Mutating a minibinder against the Orc1 BAH domain

The surface this binder covers is a patchwork of strands, short helices and loops, with hydrophobic side chains lying among charged ones. It belongs to the BAH domain of mouse origin recognition complex subunit 1 (Orc1). All structures and effects described here come from a structural model, so they are plausible predictions that no measurement has checked.

Target sequence: IHIKVGQFVLIQGEDNKKPYVAKLIELFQNGAEVPPKKCARVQWFVRFLEIPVSKRHLLGRSPPAQEIFWYDCSDWDNKINVETIIGPVQVVALAPEEVIPVDQKSEETLFVKLSWNKKDFAPLPPE

Starting binder, 63 residues: VEEFVVSRDPAFIRRFRALLRFFSRPAKRRKRKREDEGGFSERQILQQAQQLLSLLERLLRAQ

This is the structural model for those sequences.
Amino acid sequence: IHIKVGQFVLIQGEDNKKPYVAKLIELFQNGAEVPPKKCARVQWFVRFLEIPVSKRHLLGRSPPAQEIFWYDCSDWDNKINVETIIGPVQVVALAPEEVIPVDQKSEETLFVKLSWNKKDFAPLPPE
Amino acid sequence: VEEFVVSRDPAFIRRFRALLRFFSRPAKRRKRKREDEGGFSERQILQQAQQLLSLLERLLRAQ
Repeated sequence: IHIKVGQFVLIQGEDNKKPYVAKLIELFQNGAEVPPKKCARVQWFVRFLEIPVSKRHLLGRSPPAQEIFWYDCSDWDNKINVETIIGPVQVVALAPEEVIPVDQKSEETLFVKLSWNKKDFAPLPPE
Repeated sequence: VEEFVVSRDPAFIRRFRALLRFFSRPAKRRKRKREDEGGFSERQILQQAQQLLSLLERLLRAQ
């Protein structure tokens, strides 16, 4: 598969769960390893079901399955082995008031309106 | 703009899935409030599996 900086990707997870979603921020090789390992630095997103049950009410609405949230926290390692990438995914940023289209023919285009920082939902970070 | 061409080795993916299953096993007495924090536990499992994959590859070569 072809991957490039700026792309959104699905990352292999457990067999019975939806894959993880991330944006490729940087691609690099770890030249100290033999053979050199291809790596990516990523920006994580979370699916609603990944948010603790006790905090889901903070959104104030039921998001559609295609809505994901920018993970605005630095507690997770953001480096991955690119071989764990399943493939590209389309992610579209929307304003909070915009409606997410429910399109059965779309391959799972995902939409992001808000960020999640482990305490609350907030507007997307600038840039 | 930088890019890679990546081929997904089925044996590598199978090993990675096995690591994910291993790390996701319930500890013998942790029942816990896992559902309140399930998203964080799952991401920790992913991070551990990706990091351990590198270690295991090095150990297999250090015969």

Each mutant is made from the running best and compared with it. Mutations always refer to the binder.

The first mutant, E3S/R21Y/E42Y/S54E, leaves predicted affinity about where it was. Its changes span the binder's strand and both helices, but neither it nor the starting design can be placed reliably on the target, so there are no contacts to compare. The start remains the running best.

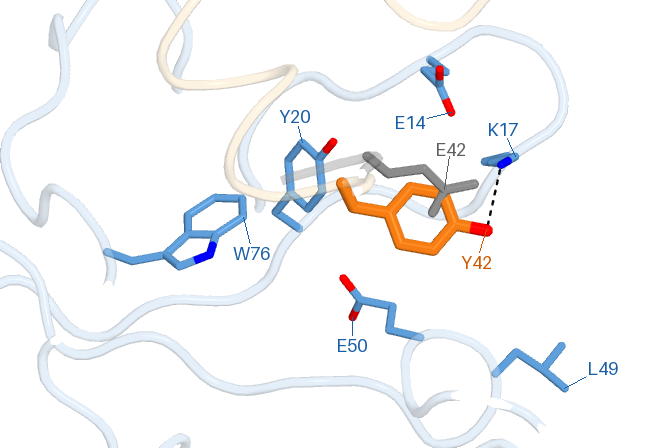
E42Y near target Glu14, Lys17, Tyr20 and Glu50, with the old side chain gray, the new one orange and target residues blue. Dashes in these pictures mark polar contacts in a single prediction; only those that persist from model to model count as bonds in the text.

S24R/P26E/L46F comes out ahead in the prediction and becomes the running best. The binder now has a defined position. In its second helix, Phe46 nestles against target Ile11, Tyr20, Ile80 and Thr84, a largely hydrophobic patch suited to an aromatic ring. In its first helix, Arg24 forms a salt bridge with target Glu14, despite lying near target Lys17, while Glu26 finds no lasting partner. The ring and salt bridge are plausible contributors, but their effects cannot be separated.

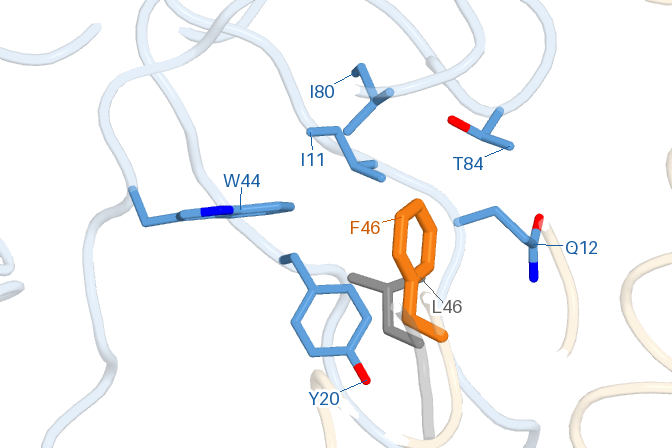
L46F among target Ile11, Tyr20, Trp44, Ile80 and Thr84.

E2H/F40D is computed to be roughly neutral and is not kept. Binder position 2 hydrogen-bonds to target Val5 backbone to backbone, which either side chain allows. In the second helix, Asp40 gives up the phenylalanine's packing against target Trp76, suggesting that this aromatic contact is dispensable.

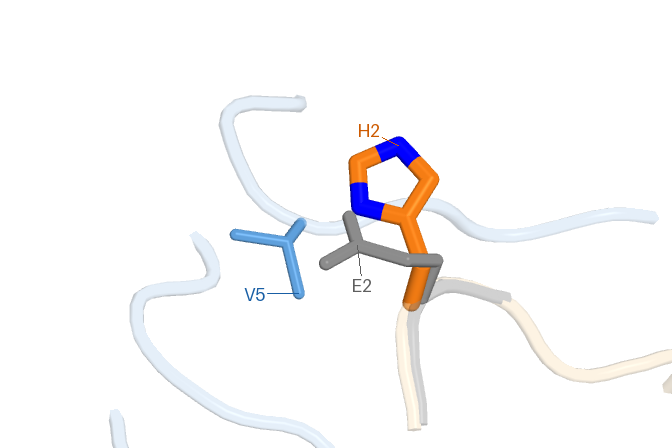
E2H beside target Val5.

With F4L/S54D, predicted affinity holds steady and the running best stays. In the binder's strand, Leu4 keeps the backbone bond to target Ile3 but loses packing against that residue and target Phe28. In the second helix, Asp54 gains a salt bridge to target Lys37 as binder Glu57 loses its own, so gains and losses may cancel.

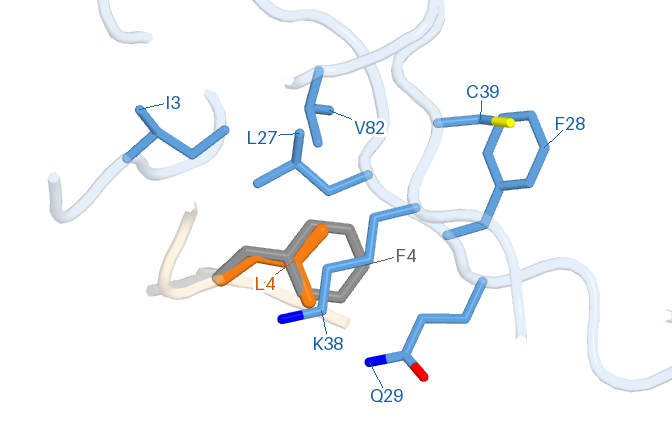
F4L with target Ile3, Leu27, Phe28, Gln29 and Lys38.

E2H/V5D/D36E is expected to be a weaker binder and is dropped. Binder His2 adds packing against target Val5, and Asp5 in the strand trades packing on target His2 for a hydrogen bond. In the loop between the helices, Glu36 only grazes target Pro52, where the aspartate had rested. Binder Val1 also loses its backbone bond to target Leu27, and either loss could contribute.

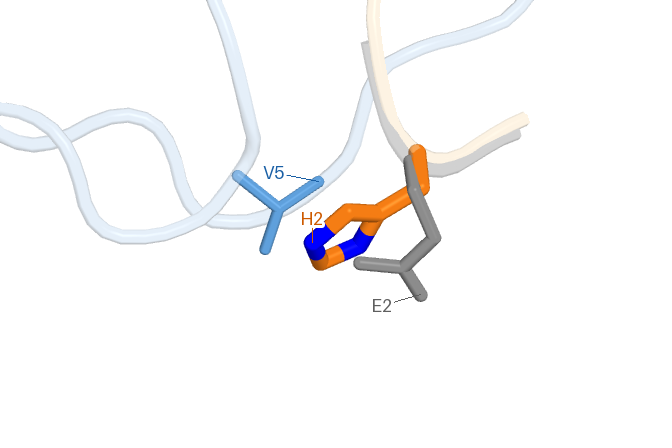
E2H next to target Val5.

Predicted affinity rises with E2H/F4L/K28R/F40D, and all four mutations are carried forward. Binder His2 and Leu4 preserve their backbone bonds. Asp40 now hydrogen-bonds to target Trp76 and pairs with target Lys118, although target Asp75 is close. Arg28, in the first helix, has no stable contact, and the other three mutations have all appeared in neutral mutants. The benefit may depend on the combination, and the contacts do not identify a single cause.

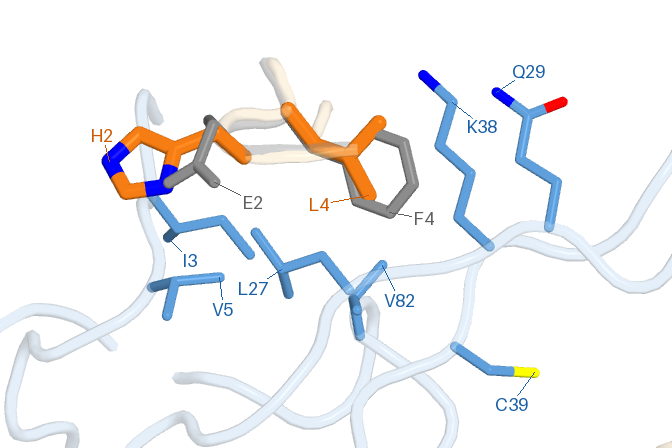
F4L and E2H with target Ile3, Val5, Leu27 and Lys38.

S7T/F12V/R17K/G39A comes out level in the prediction and is set aside. In the first helix, Lys17 preserves the arginine's salt bridge to target Asp15, suggesting that either positive side chain serves. The smaller Val12 still meets target Glu83 but leaves Thr84, while Thr7 stays marginal. Ala39 exchanges a backbone bond to target Glu50 for packing against target Glu50 and Pro52.

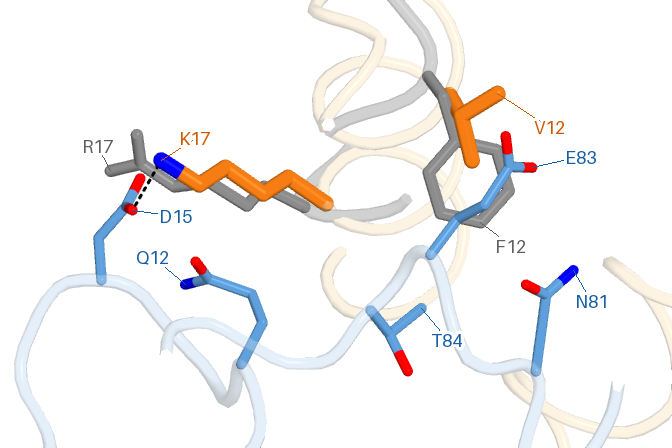
R17K and F12V with target Gln12, Asp15, Glu83 and Thr84.

V5D/E37D/L60A is computed to be favorable, making it the running best. Asp5 adds a hydrogen bond to target His2 and keeps its backbone bond to target Lys38, while binder positions 37 and 60 make no consistent contact before or after. The polar bond may be useful, but V5D also appeared in a mutant that fell behind, so it cannot simply take the credit.

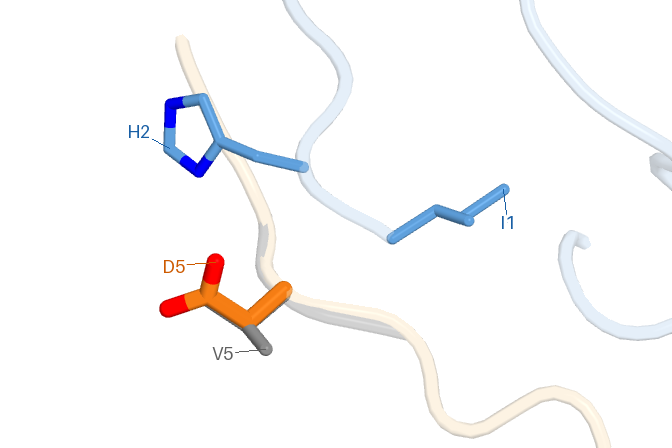
V5D beside target Ile1 and His2.

For I13Y/D40L/Q47N/R58T, predicted affinity falls steeply, and nothing is kept. Tyr13 gains hydrogen bonds to the target backbone, but the binder's second helix sheds polar contacts. Leu40 touches target Trp76 and Lys118 without being able to bond to them, the shorter Asn47 loses bonds to the backbone of target Asp77 and Lys79, and Thr58 loses the salt bridge to target Glu33. Together these losses probably outweigh the gain.

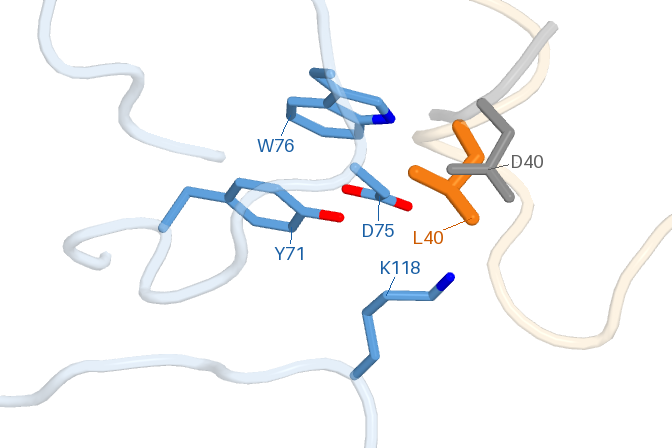
D40L with target Tyr71, Asp75, Trp76 and Lys118.

F12V/D36E/G39P/Q47S is expected to help slightly and becomes the running best. Pro39 lies against target Val46, Glu50, Ile51 and Tyr71, where glycine offered almost nothing, and its rigid ring may suit the start of the second helix. The longer Glu36 reaches target Ser54 and bonds to its side chain and backbone, which it did not do in the earlier D36E mutant. Meanwhile, Ser47 loses the glutamine's bonds and Val12 leaves target Thr84, perhaps limiting the gain.

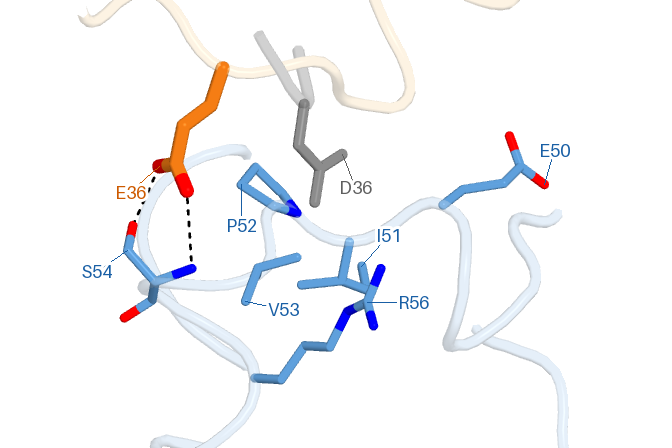
D36E near target Pro52, Val53 and Ser54.

R24A/E42Q/E57N comes out behind in the prediction and is discarded. Ala24 cannot form the salt bridge to target Glu14, and Asn57 replaces the one to target Lys37 with a hydrogen bond to target Glu83. All three mutations remove a like-charge pairing, including that of binder Glu42 with target Glu14, but this relief apparently does not repay the lost bridges.

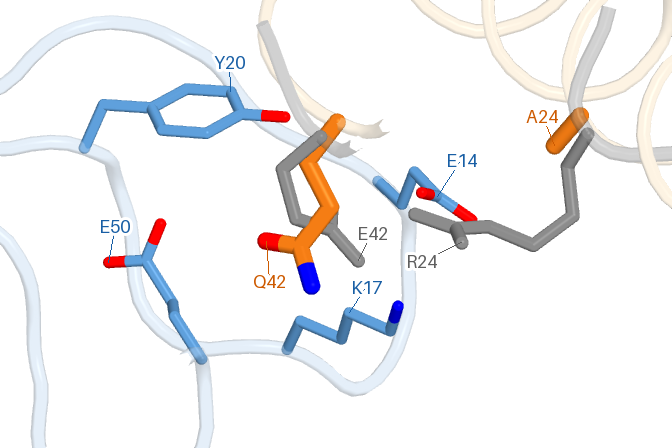
E42Q and R24A with target Glu14, Lys17, Tyr20 and Glu50.

V1F/E36Y/R61H is expected to be a much weaker binder, so the running best stands. Phe1 spreads beyond target Leu27 to Phe28, Gln29 and Lys38, yet binder Leu4 loses its packing against target Ile3 and Leu27, as though the new ring disturbs the strand. Tyr36 forfeits the bonds to target Ser54. His61, near the binder's end, adds contact with target Val34, but broader contact does not rescue the mutant.

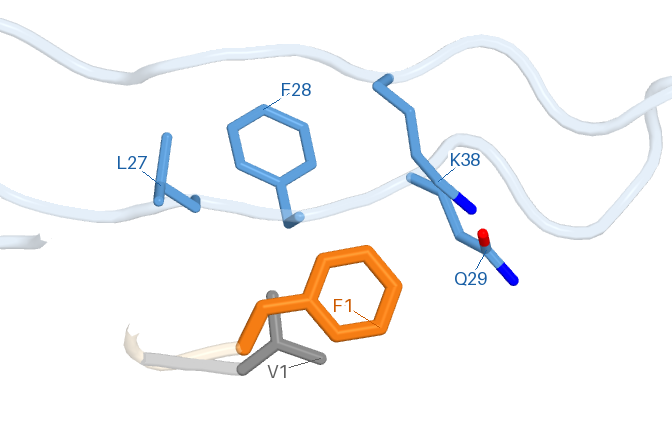
V1F with target Leu27, Phe28, Gln29 and Lys38.

D5Q/V6W/V12Y makes little difference to predicted affinity and is not adopted. In the strand, Trp6 retains the backbone bond to target Ile1 and extends its packing to target Ile1 and Ile85. Tyr12 reaches target Asn81 and Thr84. Gln5, however, loses the hydrogen bonds to target His2 and Lys38, which may offset the extra packing.

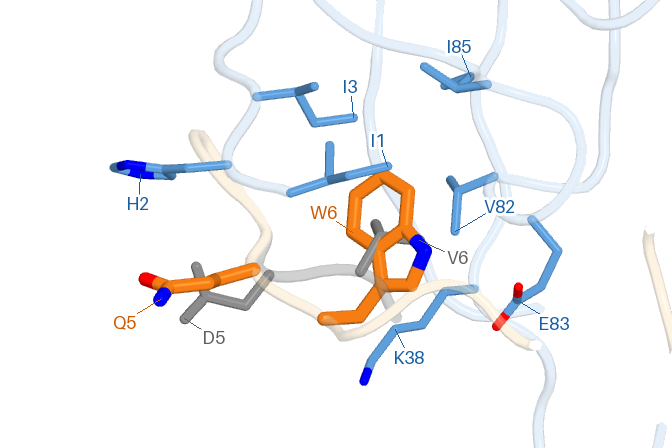
V6W and D5Q with target Ile1, His2, Ile3, Val82 and Ile85.

V6W/F16Y/E36M/P39H is computed to be strongly unfavorable and is rejected. Trp6 packs as it did in the preceding neutral mutant, and Tyr16 keeps the phenylalanine's contacts with target Gln12 and Thr84. Met36 and His39 both disengage from the target, making the junction of loop and second helix the likelier trouble spot, although binder Asp5 also loses its hydrogen bonds.

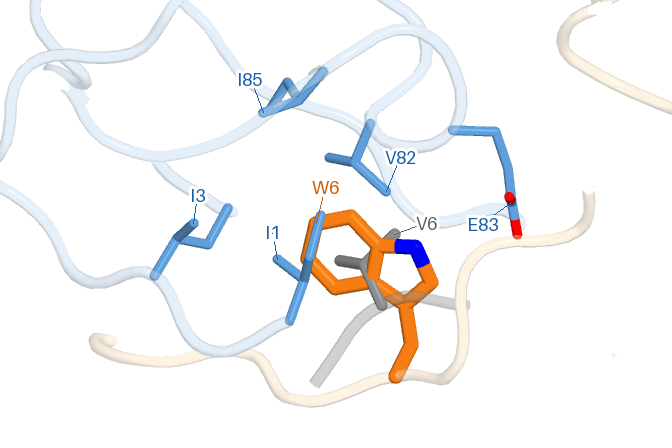
V6W among target Ile1, Ile3, Val82 and Ile85.

G38D/S54D is expected to be a stronger binder and takes over as the running best. In the loop, Asp38 rests against target Pro52, which glycine only brushed. Asp54 keeps the serine's hydrogen bond to target Asn81 and adds a salt bridge to target Lys37. Unlike in the neutral F4L/S54D mutant, binder Glu57 keeps its bridge to that lysine too. This may matter, though Asp38 could equally contribute.

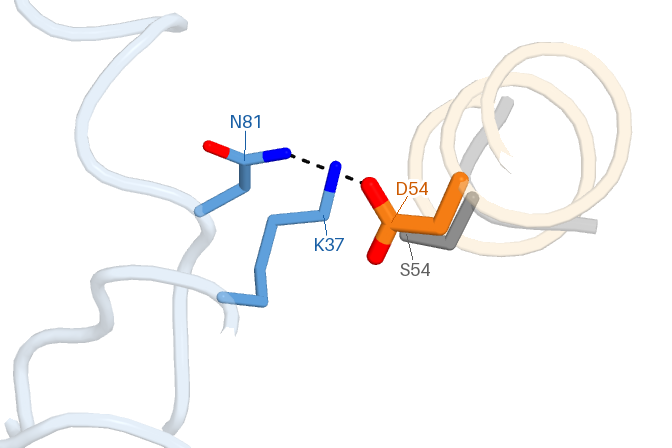
S54D with target Lys37 and Asn81.

F23M/K31L/K33Q/L53A is expected to hurt badly and is not retained. None of these binder positions has a persistent target contact before or after, so direct contacts do not explain the result. Changing Phe23 and Leu53 might loosen the binder's own helices, and removing two loop lysines alters its charge, but both explanations are conjecture.

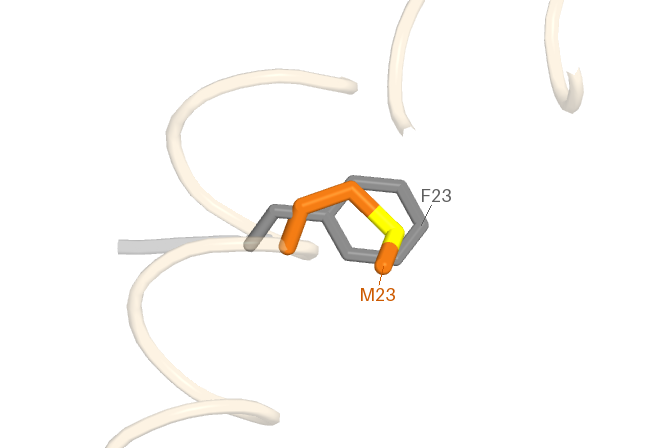
F23M, with no target residue close enough to be drawn.

The best design overall is therefore the G38D/S54D mutant, which comes out far ahead of the start in the prediction and has a confidently modelled interface. It carries E2H/F4L/V5D/F12V/S24R/P26E/K28R/D36E/E37D/G38D/G39P/F40D/L46F/Q47S/S54D/L60A.

Final binder: VHELDVSRDPAVIRRFRALLRFFRREARRRKRKREEDDPDSERQIFSQAQQLLDLLERLARAQ

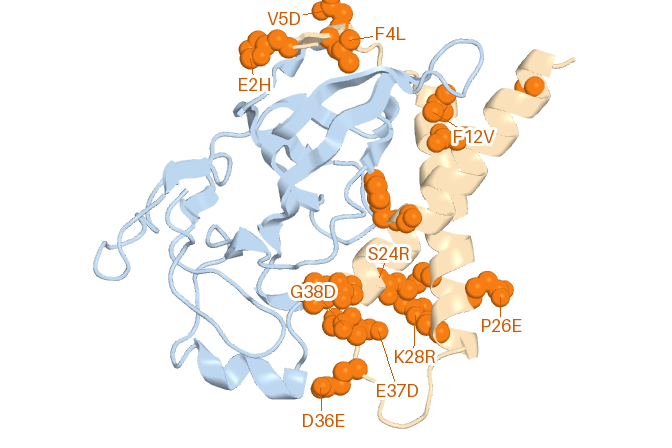
The final complex, with the target pale blue, the binder pale orange and side chains that differ from the start shown as orange spheres.

Because the mutations came in groups, the preferences of single positions remain inferences. The predictions favor a binder whose first six residues pair their backbone with the target's, with hydrophobic side chains at 4 and 6 against target Ile3 and a hydrogen-bonding aspartate at 5. They favor an aromatic ring at binder position 46, in the patch around target Tyr20, Trp44 and Ile80. Where the binder's loop meets its second helix, they favor glutamate at 36 to reach target Ser54, aspartate at 38 beside target Pro52 and proline at 39.

Around this packing, the predictions favor matched charges: positive binder residues at 17 and 24 facing target Asp15 and Glu14, arginine at 58 facing target Glu33, an acid at 40 for target Lys118, and acids at 54 and 57 for target Lys37. They disfavor combinations that strip these salt bridges, put bulky uncharged residues at 36 and 39, or replace Phe23 and Leu53 along with the loop lysines. Larger aromatic side chains at binder positions 1, 6, 12 and 13 add contact, but none of the mutants introducing them raises predicted affinity.